The binder covers a surface of Salmonella agona isopentenyl-diphosphate Delta-isomerase that runs from a helical stretch near the C-terminus across neighbouring strands and loops. It is a 94-residue helical minibinder. Every structure and outcome described here is computed by structure prediction, and none is measured.

Target sequence: MTEEHVVLLDEQDKPSGTLEKYAAHTLNTPLHLAFSCWLFNEDGQLLVTRRSLSKKAWPGVWTNSVCGHPQQGETTEEAIIRRCRFELGVEITDLTPVYPHFSYRATDPNGIVENEVCPVFAARATSVLQVNSEEVMDYQWSEFKSVWKSLLATPWAFSPWMVMQASDEQARERLLDYCQR

Starting binder: MSKFKKKLKKLSFEELEEIVDEVMEEALKVLEESLKKLDDPSEELIKKGFQHYLAQMFLAKLLEKGIVEKDDYNFVEVEEALEELIEEIKEKRQ

Modelled complex:
């Protein structure tokens, strides 16, 4: 088993090394590779999850379905599948890019920084959730349009990256098209 | 006892109650205004997010008043302390 880590990125967004996951997330987090995924069920509802209180960054915050860090030698698709299984106990299909060039830096209430090149995907859940309580403390399937309106009206209720991703017009349109399929 | 809780205990209950009341009043105005913008809301998600937001405002007020400093707290402690204070205020007002 490879120890969990992040893939560090240079100024050209090329892999430049690795760093252990907890050591990477500090007050001065170096740029690293991530992903964000918006998961829909067969009825087109979006999974919104509440991060466990044991998460280092943004504990207890409501956010899009699953985020994570590809490991060295792992494709982003492989990482998304692995984290859906690990966090949610769920199988997925139809993995689709919706905001492939998303990148952000943000500081949580404890001063922990996320600093990520973070391509955004949509996927379809094909099995029943079995959430990992160490990762996810609550969840809700909700209508995408209702969540979108809430992100606009009450951005303070959600993670900053979920708000940022939803604020991009193309990403929002792709997510809407995806959930209606 | 954590550094955060030790610093909070330097205030009287009445001082803490006043801070909580200020924070709650300000946060409820934001919540009320936000809910007026929604005609078919995910109100459950908004209410759950409000608890987190309220704790952020409480921490901001404690920092502003110089009651705590950077590195005195973990945010989970802030959330727990606020919940305990709200319950204590409710009990004493009955």
């Amino acid at each position: 088993m490879t120890e969990e880590h992040v893939v560090l990125l240079d100024e050209q967004d090329k892999p430049s090394g690795t760093l252990e996951k907890y050591a990477a997330h500090t007050l001065n987090t170096p740029l690293h590779l991530a992903f964000s995924c918006w998961l829909f069920n067969e009825d087109g509802q979006l999974l919104v999850t509440r991060r466990s209180l044991s998460k280092k960054a943004w504990p207890g915050v409501w956010t899009n379905s699953v985020c994570g860090h590809p490991q060295q030698g792992e494709t982003t698709e492989e990482a998304i599948i692995r984290r859906c299984r690990f966090e949610l106990g769920v199988e997925i299909t139809d993995l689709t890019p919706v905001y492939p060039h998303f990148s952000y830096r943000a500081t949580d209430p404890n001063g922990i920084v996320e600093n990520e090149v973070c391509p955004v995907f949509a996927a379809r859940a094909t099995s029943v959730l079995q959430v990992n309580s160490e990762e996810v403390m609550d969840y809700q399937w909700s209508e995408f349009k209702s969540v979108w309106k809430s992100l606009l009206a009450t951005p303070w209720a959600f993670s900053p990256w979920m708000v940022m991703q939803a604020s991009d017009e193309q990403a929002r349109e792709r997510l809407l098209d995806y959930c209606q399929r | 006892m954590s550094k955060f809780k030790k610093k909070l205990k330097k205030l009287s209950f009445e001082e803490l109650e006043e801070i909580v009341d200020e924070v709650m009043e300000e946060a409820l105005k934001v919540l009320e205004e936000s809910l007026k913008k929604l005609d078919d809301p995910s109100e459950e998600l908004i209410k759950k997010g409000f608890q987190h937001y309220l704790a952020q405002m409480f921490l901001a007020k404690l920092l502003e008043k110089g009651i705590v400093e950077k590195d005195d707290y973990n945010f989970v402690e802030v959330e727990e302390a606020l919940e305990e204070l709200i319950e204590e205020i409710k009990e004493k007002r009955q």

Target residues are labelled as such, and all other residues belong to the binder. Each variant is made from, and compared with, the working design, which is the best so far and initially the starting binder.

Q: What does F50A, in helix 3, do to the design?

A: The variant ranks far worse and is set aside. F50 rests against target W156, whereas the alanine variant has no reliable predicted placement. A methyl group probably cannot replace the broad nonpolar surface that a phenyl ring offers tryptophan.

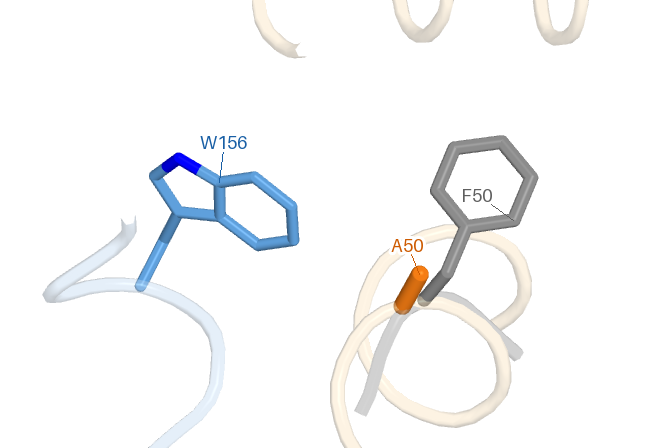
F50A beside target W156, with the old side chain gray, the new one orange and target residues blue. Throughout, dashed lines are the polar contacts of just the one model drawn; a bond that most other predictions lack is treated as absent in the text.

Q: How does V30K/K48Y/G49Q, spanning helices 2 and 3, fare?

A: It is a far poorer predicted binder, with an uncertain pose. In the working design, V30 touches target W156, K48 lies against target W62 and pairs with target D138, and G49 grazes target W62, W156 and A157. Burying a charge, losing a salt bridge or crowding the glycine site could each be responsible.

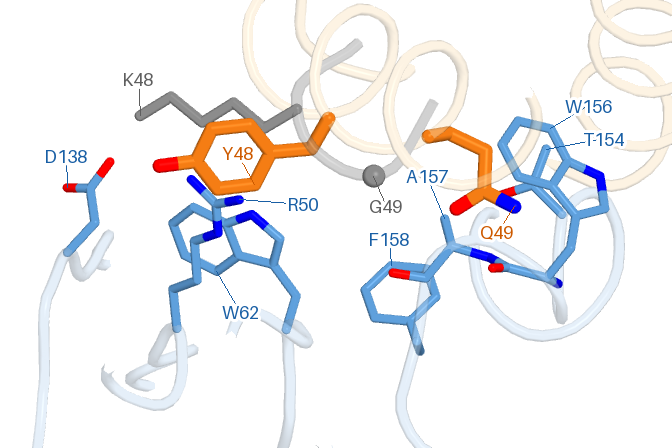
K48Y/G49Q laid onto the earlier pose, near target W62, D138, W156 and A157.

Q: What follows from I46N in helix 3?

A: It is expected to reduce affinity greatly. I46 sits against target S150 and T154, but with asparagine no dependable complex emerges. The polar amide is probably costly to shield from water where isoleucine fits readily.

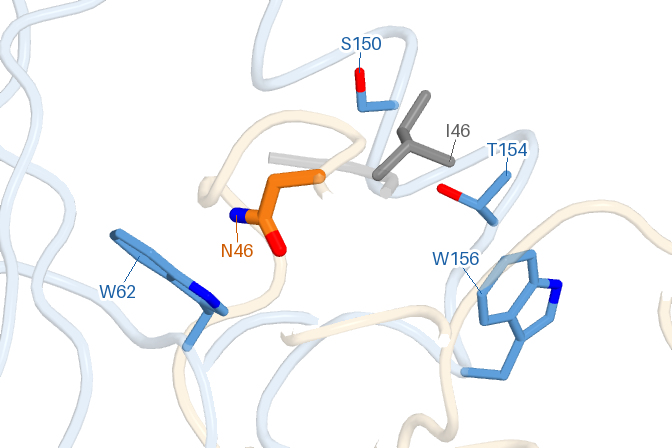
I46N laid onto the earlier pose, among target W62, S150, T154 and W156.

Q: Where does K48E/H52N/A60Q, all in helix 3, rank?

A: It ranks far better and becomes the working design. E48 trades lysine's salt bridge with target D138 for one with target R50 and adds a hydrogen bond to target W62, although the target's acidic D138 remains close. H52 lay against target V61, while N52 only skims target P59, G60 and V61. Position 60 has no consistent contact before or after. Elsewhere, S42 gains a hydrogen bond to target Q140, and E44 comes near target D138. E48 offers a plausible explanation, but no substitution is tested alone.

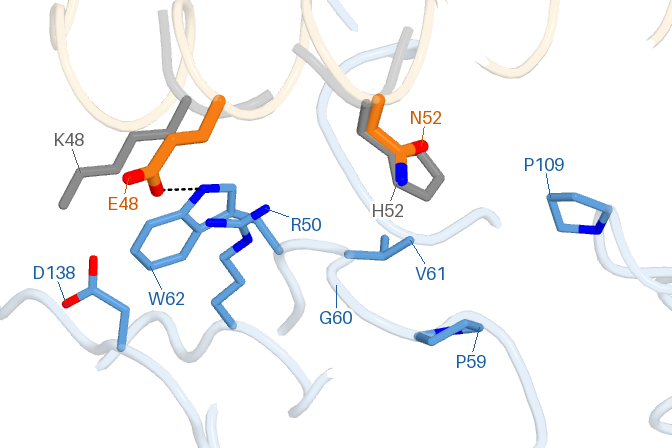
K48E/H52N with target R50, P59, G60, V61, W62 and D138.

Q: What happens with V76Y in helix 4?

A: The modelled interface deteriorates sharply, so valine stays. V76 nestles against target L53 and P59, and tyrosine keeps only the leucine contact. This loop surface seems to suit a compact, branched side chain better than a long aromatic one.

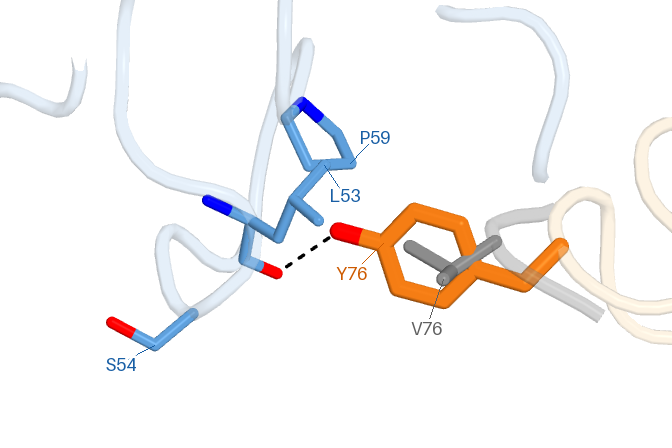
V76Y near target L53, S54 and P59.

Q: How does N52T, in helix 3, compare?

A: It ranks far worse and cannot be placed with confidence. The faint contacts of N52 with target P59, G60 and V61 do not explain so large a change. Threonine's branching next to the backbone may fit this helical site poorly.

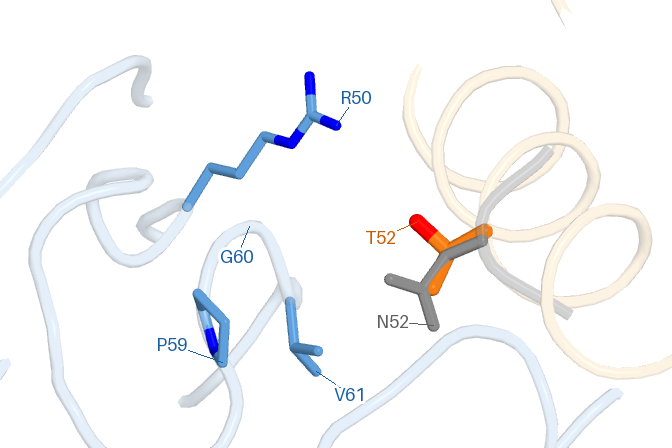
N52T with target R50, P59, G60 and V61.

Q: What is the effect of K37V in helix 2?

A: The result is a much poorer predicted binder. K37 leans on target A153, while the valine variant finds no convincing pose. Valine may be too short to reach, and it generally favors helices less than lysine does.

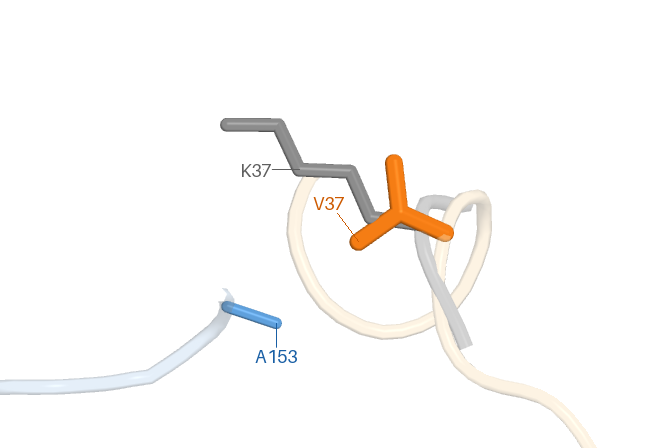
K37V beside target A153.

Q: What does the charge reversal E44K, in helix 3, bring?

A: It is expected to enhance affinity and is carried forward. E44 held a negative charge near target D138. K44 forms a salt bridge with that residue and also lies against target W62, while I46 regains contact with target T154. Turning repulsion into attraction is the likely benefit.

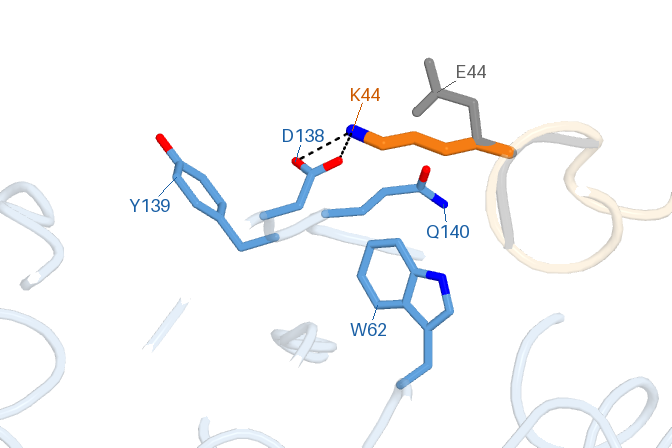
E44K with target W62, D138, Y139 and Q140.

Q: How does S34M/L38Y/S42D, in helix 2 and the following loop, perform?

A: It ranks far worse. S34 hydrogen-bonds to target W156 and the backbone of target A153, whereas M34 merely touches that alanine. Position 38 also retains target A153 but exchanges target K149 for target L152. D42 keeps the hydrogen bond to target Q140 and adds others to target S142 and S150. Those additions evidently do not compensate, perhaps because the bulkier residues disturb the fit, though no single cause is isolated.

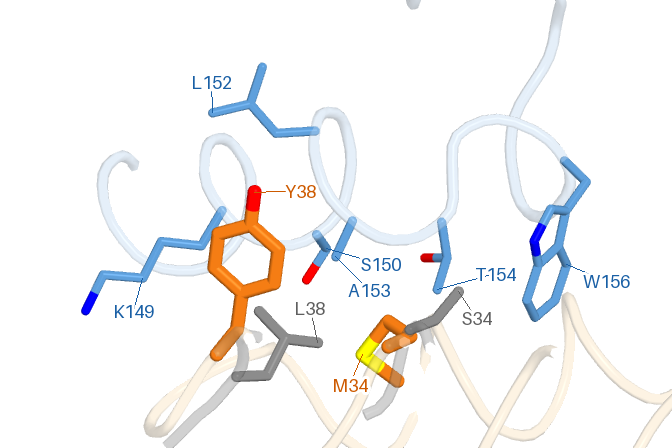
S34M/L38Y near target K149, L152, A153 and W156.

Q: What does L45A do in helix 3?

A: It is expected to reduce affinity substantially. L45 fits among target V48, W62 and F158. Alanine still meets the aromatic residues but no longer reaches the valine, and S42 loses its bond to target Q140. The smaller side chain probably leaves this hydrophobic patch underfilled.

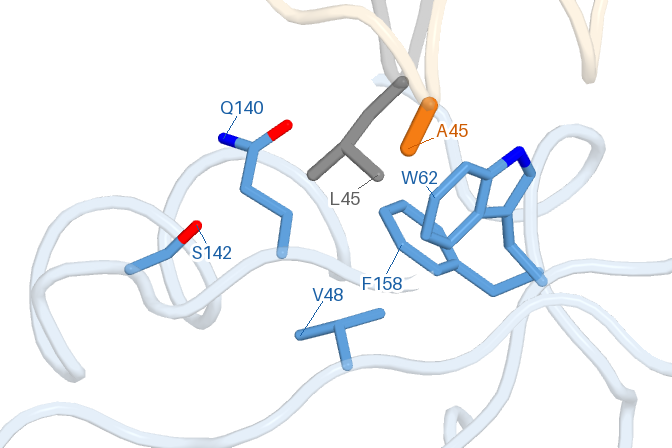
L45A among target V48, W62, Q140 and F158.

Q: How does S42P, in the loop before helix 3, fare?

A: It is a better predicted binder and becomes the working design. Proline gives up serine's hydrogen bond to target Q140 and settles against target S150. L38 now touches target S150 too, and K70 reaches target L27. Proline may stiffen the loop in a shape that suits this surface.

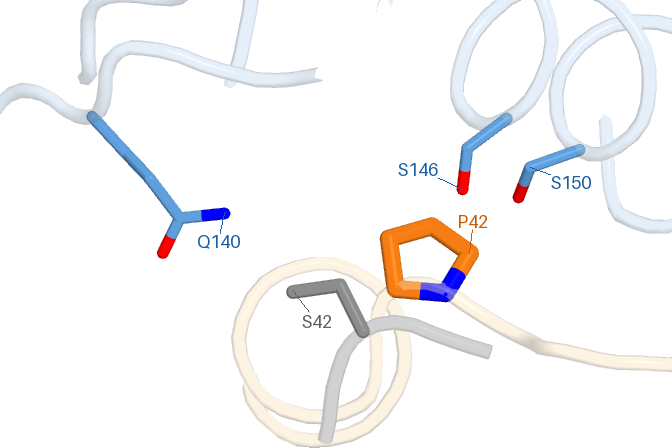
S42P with target Q140, S146 and S150.

Q: What comes of S34G in helix 2?

A: The ranking is essentially unchanged, and serine is retained. Glycine loses the hydrogen bonds to target A153 and W156 and only brushes target A153 and T154. Those bonds apparently add little net benefit, so their loss alone is unlikely to explain the result for S34M/L38Y/S42D.

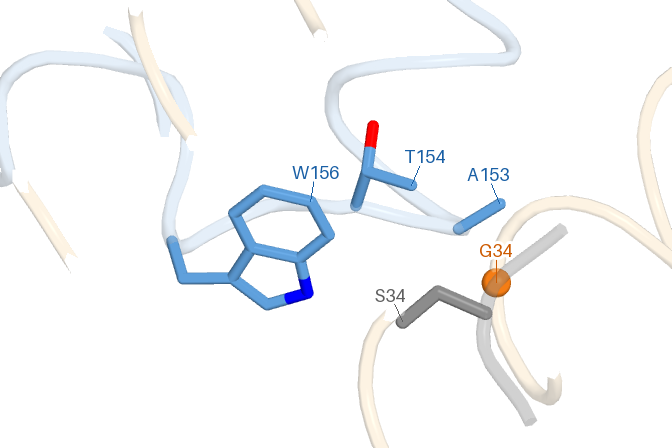
S34G near target A153, T154 and W156.

Q: What does L45A do now that P42 is present?

A: It again ranks far worse. Contact with target V48 disappears while target W62 and F158 remain in reach. Farther away, K70 leaves target L27, and Y73 loses a hydrogen bond to the backbone of target P109. The preference for leucine over alanine holds with either loop sequence.

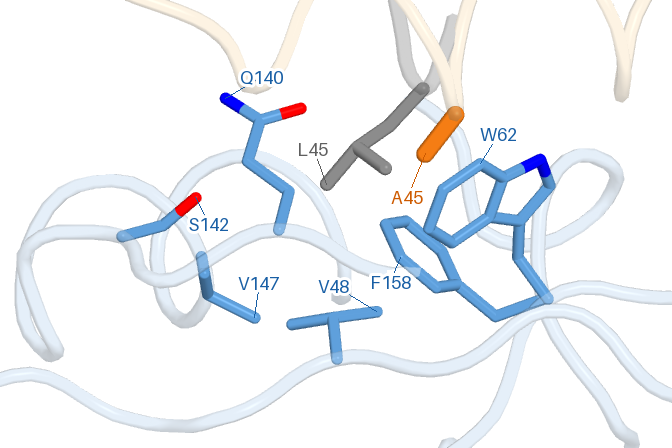
L45A with target V48, W62, V147 and F158.

Q: How does L38F/L45F/K70G, in helix 3 and the loops on either side, compare?

A: The modelled interface deteriorates. F38 touches target K149, S150 and A153, just as leucine does. F45 keeps its predecessor's partners and adds target Q140 and S142, while G70 loses lysine's contact with target L27. Crowding by the rings or a looser loop could be at fault, but the effects cannot be separated.

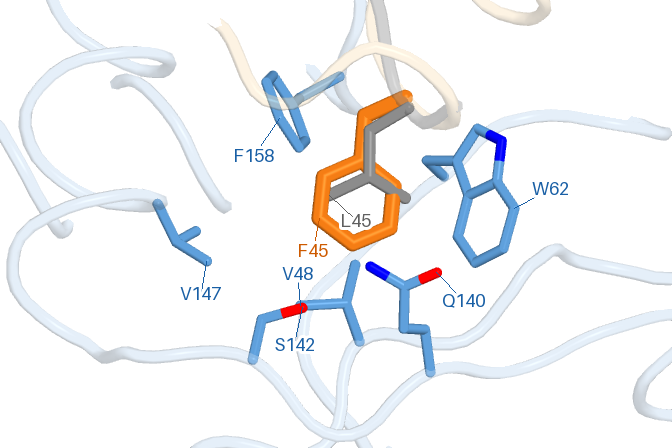
L45F among target V48, W62, Q140, S142 and F158.

Q: What about N74L, in the loop before helix 4?

A: It ranks worse. Either side chain makes only glancing contact with target N110, so the local contacts explain little. K70 separates from target L27 and V76 from target P59, suggesting an indirect effect through loop shape.

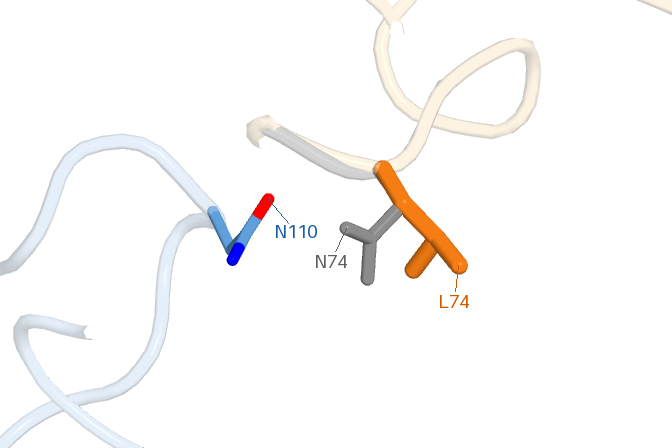
N74L beside target N110.

Q: What is predicted for F75Y in helix 4?

A: Predicted affinity stays about the same, and phenylalanine remains. Either ring lies against target P109, and the backbone hydrogen bond to target N110 persists. The added hydroxyl appears tolerated without contributing much.

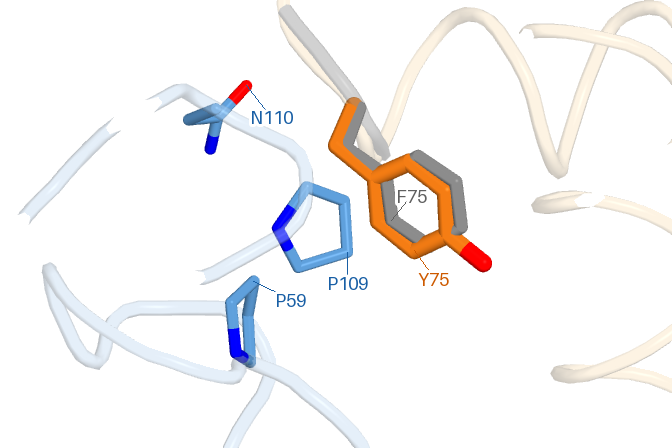
F75Y with target P59, P109 and N110.

Q: Where does P42A/F75Y/V76K rank?

A: It ranks far worse. A42 has scarcely any of proline's contact with target S150. Y75 leaves target P109 and N110 for target L53 and P59, the former partners of V76, while K76 touches only target L53. E48 also loses its hydrogen bond to target W62. Since F75Y alone is neutral, the shift probably stems from P42A, V76K or the combination.

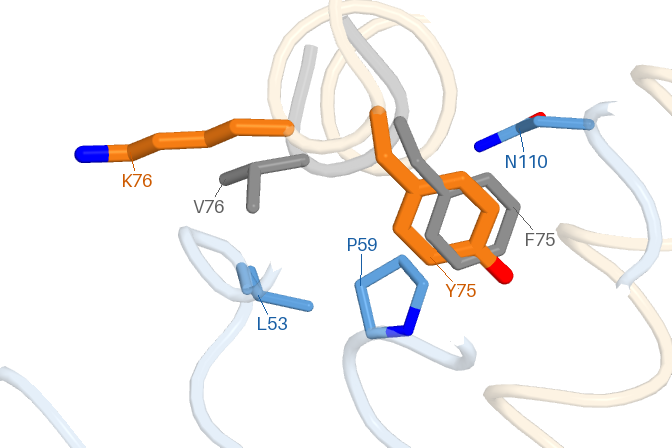
F75Y/V76K near target L53, P59 and N110, with the old binder laid onto the new pose.

The best design overall carries S42P/E44K/K48E/H52N/A60Q. It ranks far better than the starting binder, and its interface is predicted with confidence.

Final binder: MSKFKKKLKKLSFEELEEIVDEVMEEALKVLEESLKKLDDPPEKLIKEGFQNYLAQMFLQKLLEKGIVEKDDYNFVEVEEALEELIEEIKEKRQ

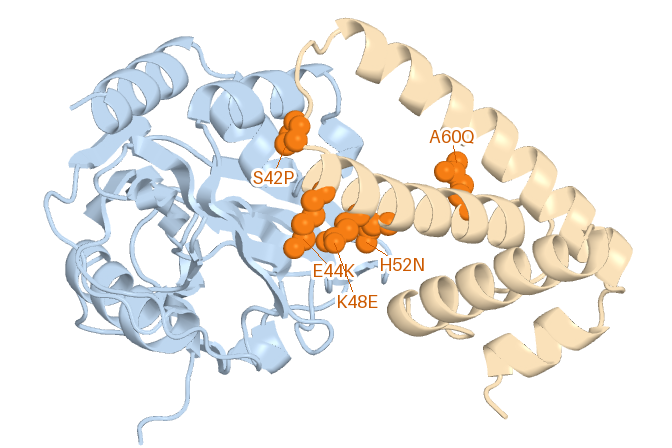
The whole final complex, with the target pale blue, the binder pale orange and side chains that differ from the start as orange spheres.

The predictions favor a binder anchored by nonpolar side chains on helix 3: an aromatic F50 against target W156, I46 against target T154 and W156, and L45 reaching target V48 as well as target W62 and F158. Beside this core they favor complementary charges, with K44 facing target D138 and E48 facing target R50, although E48 is supported only together with N52 and Q60. Around the edges, they prefer proline at 42, the long lysine at 37, asparagine at 74 and a compact valine at 76. Position 75 accepts phenylalanine or tyrosine against target P109, and position 34 accepts serine or glycine.

The predictions argue against shrinking 45 or 50 to alanine, or placing a polar amide at 46, an acid at 44, valine at 37, threonine at 52 or tyrosine at 76. Extra bulk and extra hydrogen bonds do not guarantee higher predicted affinity on this surface, where fit and charge pairing appear to matter more.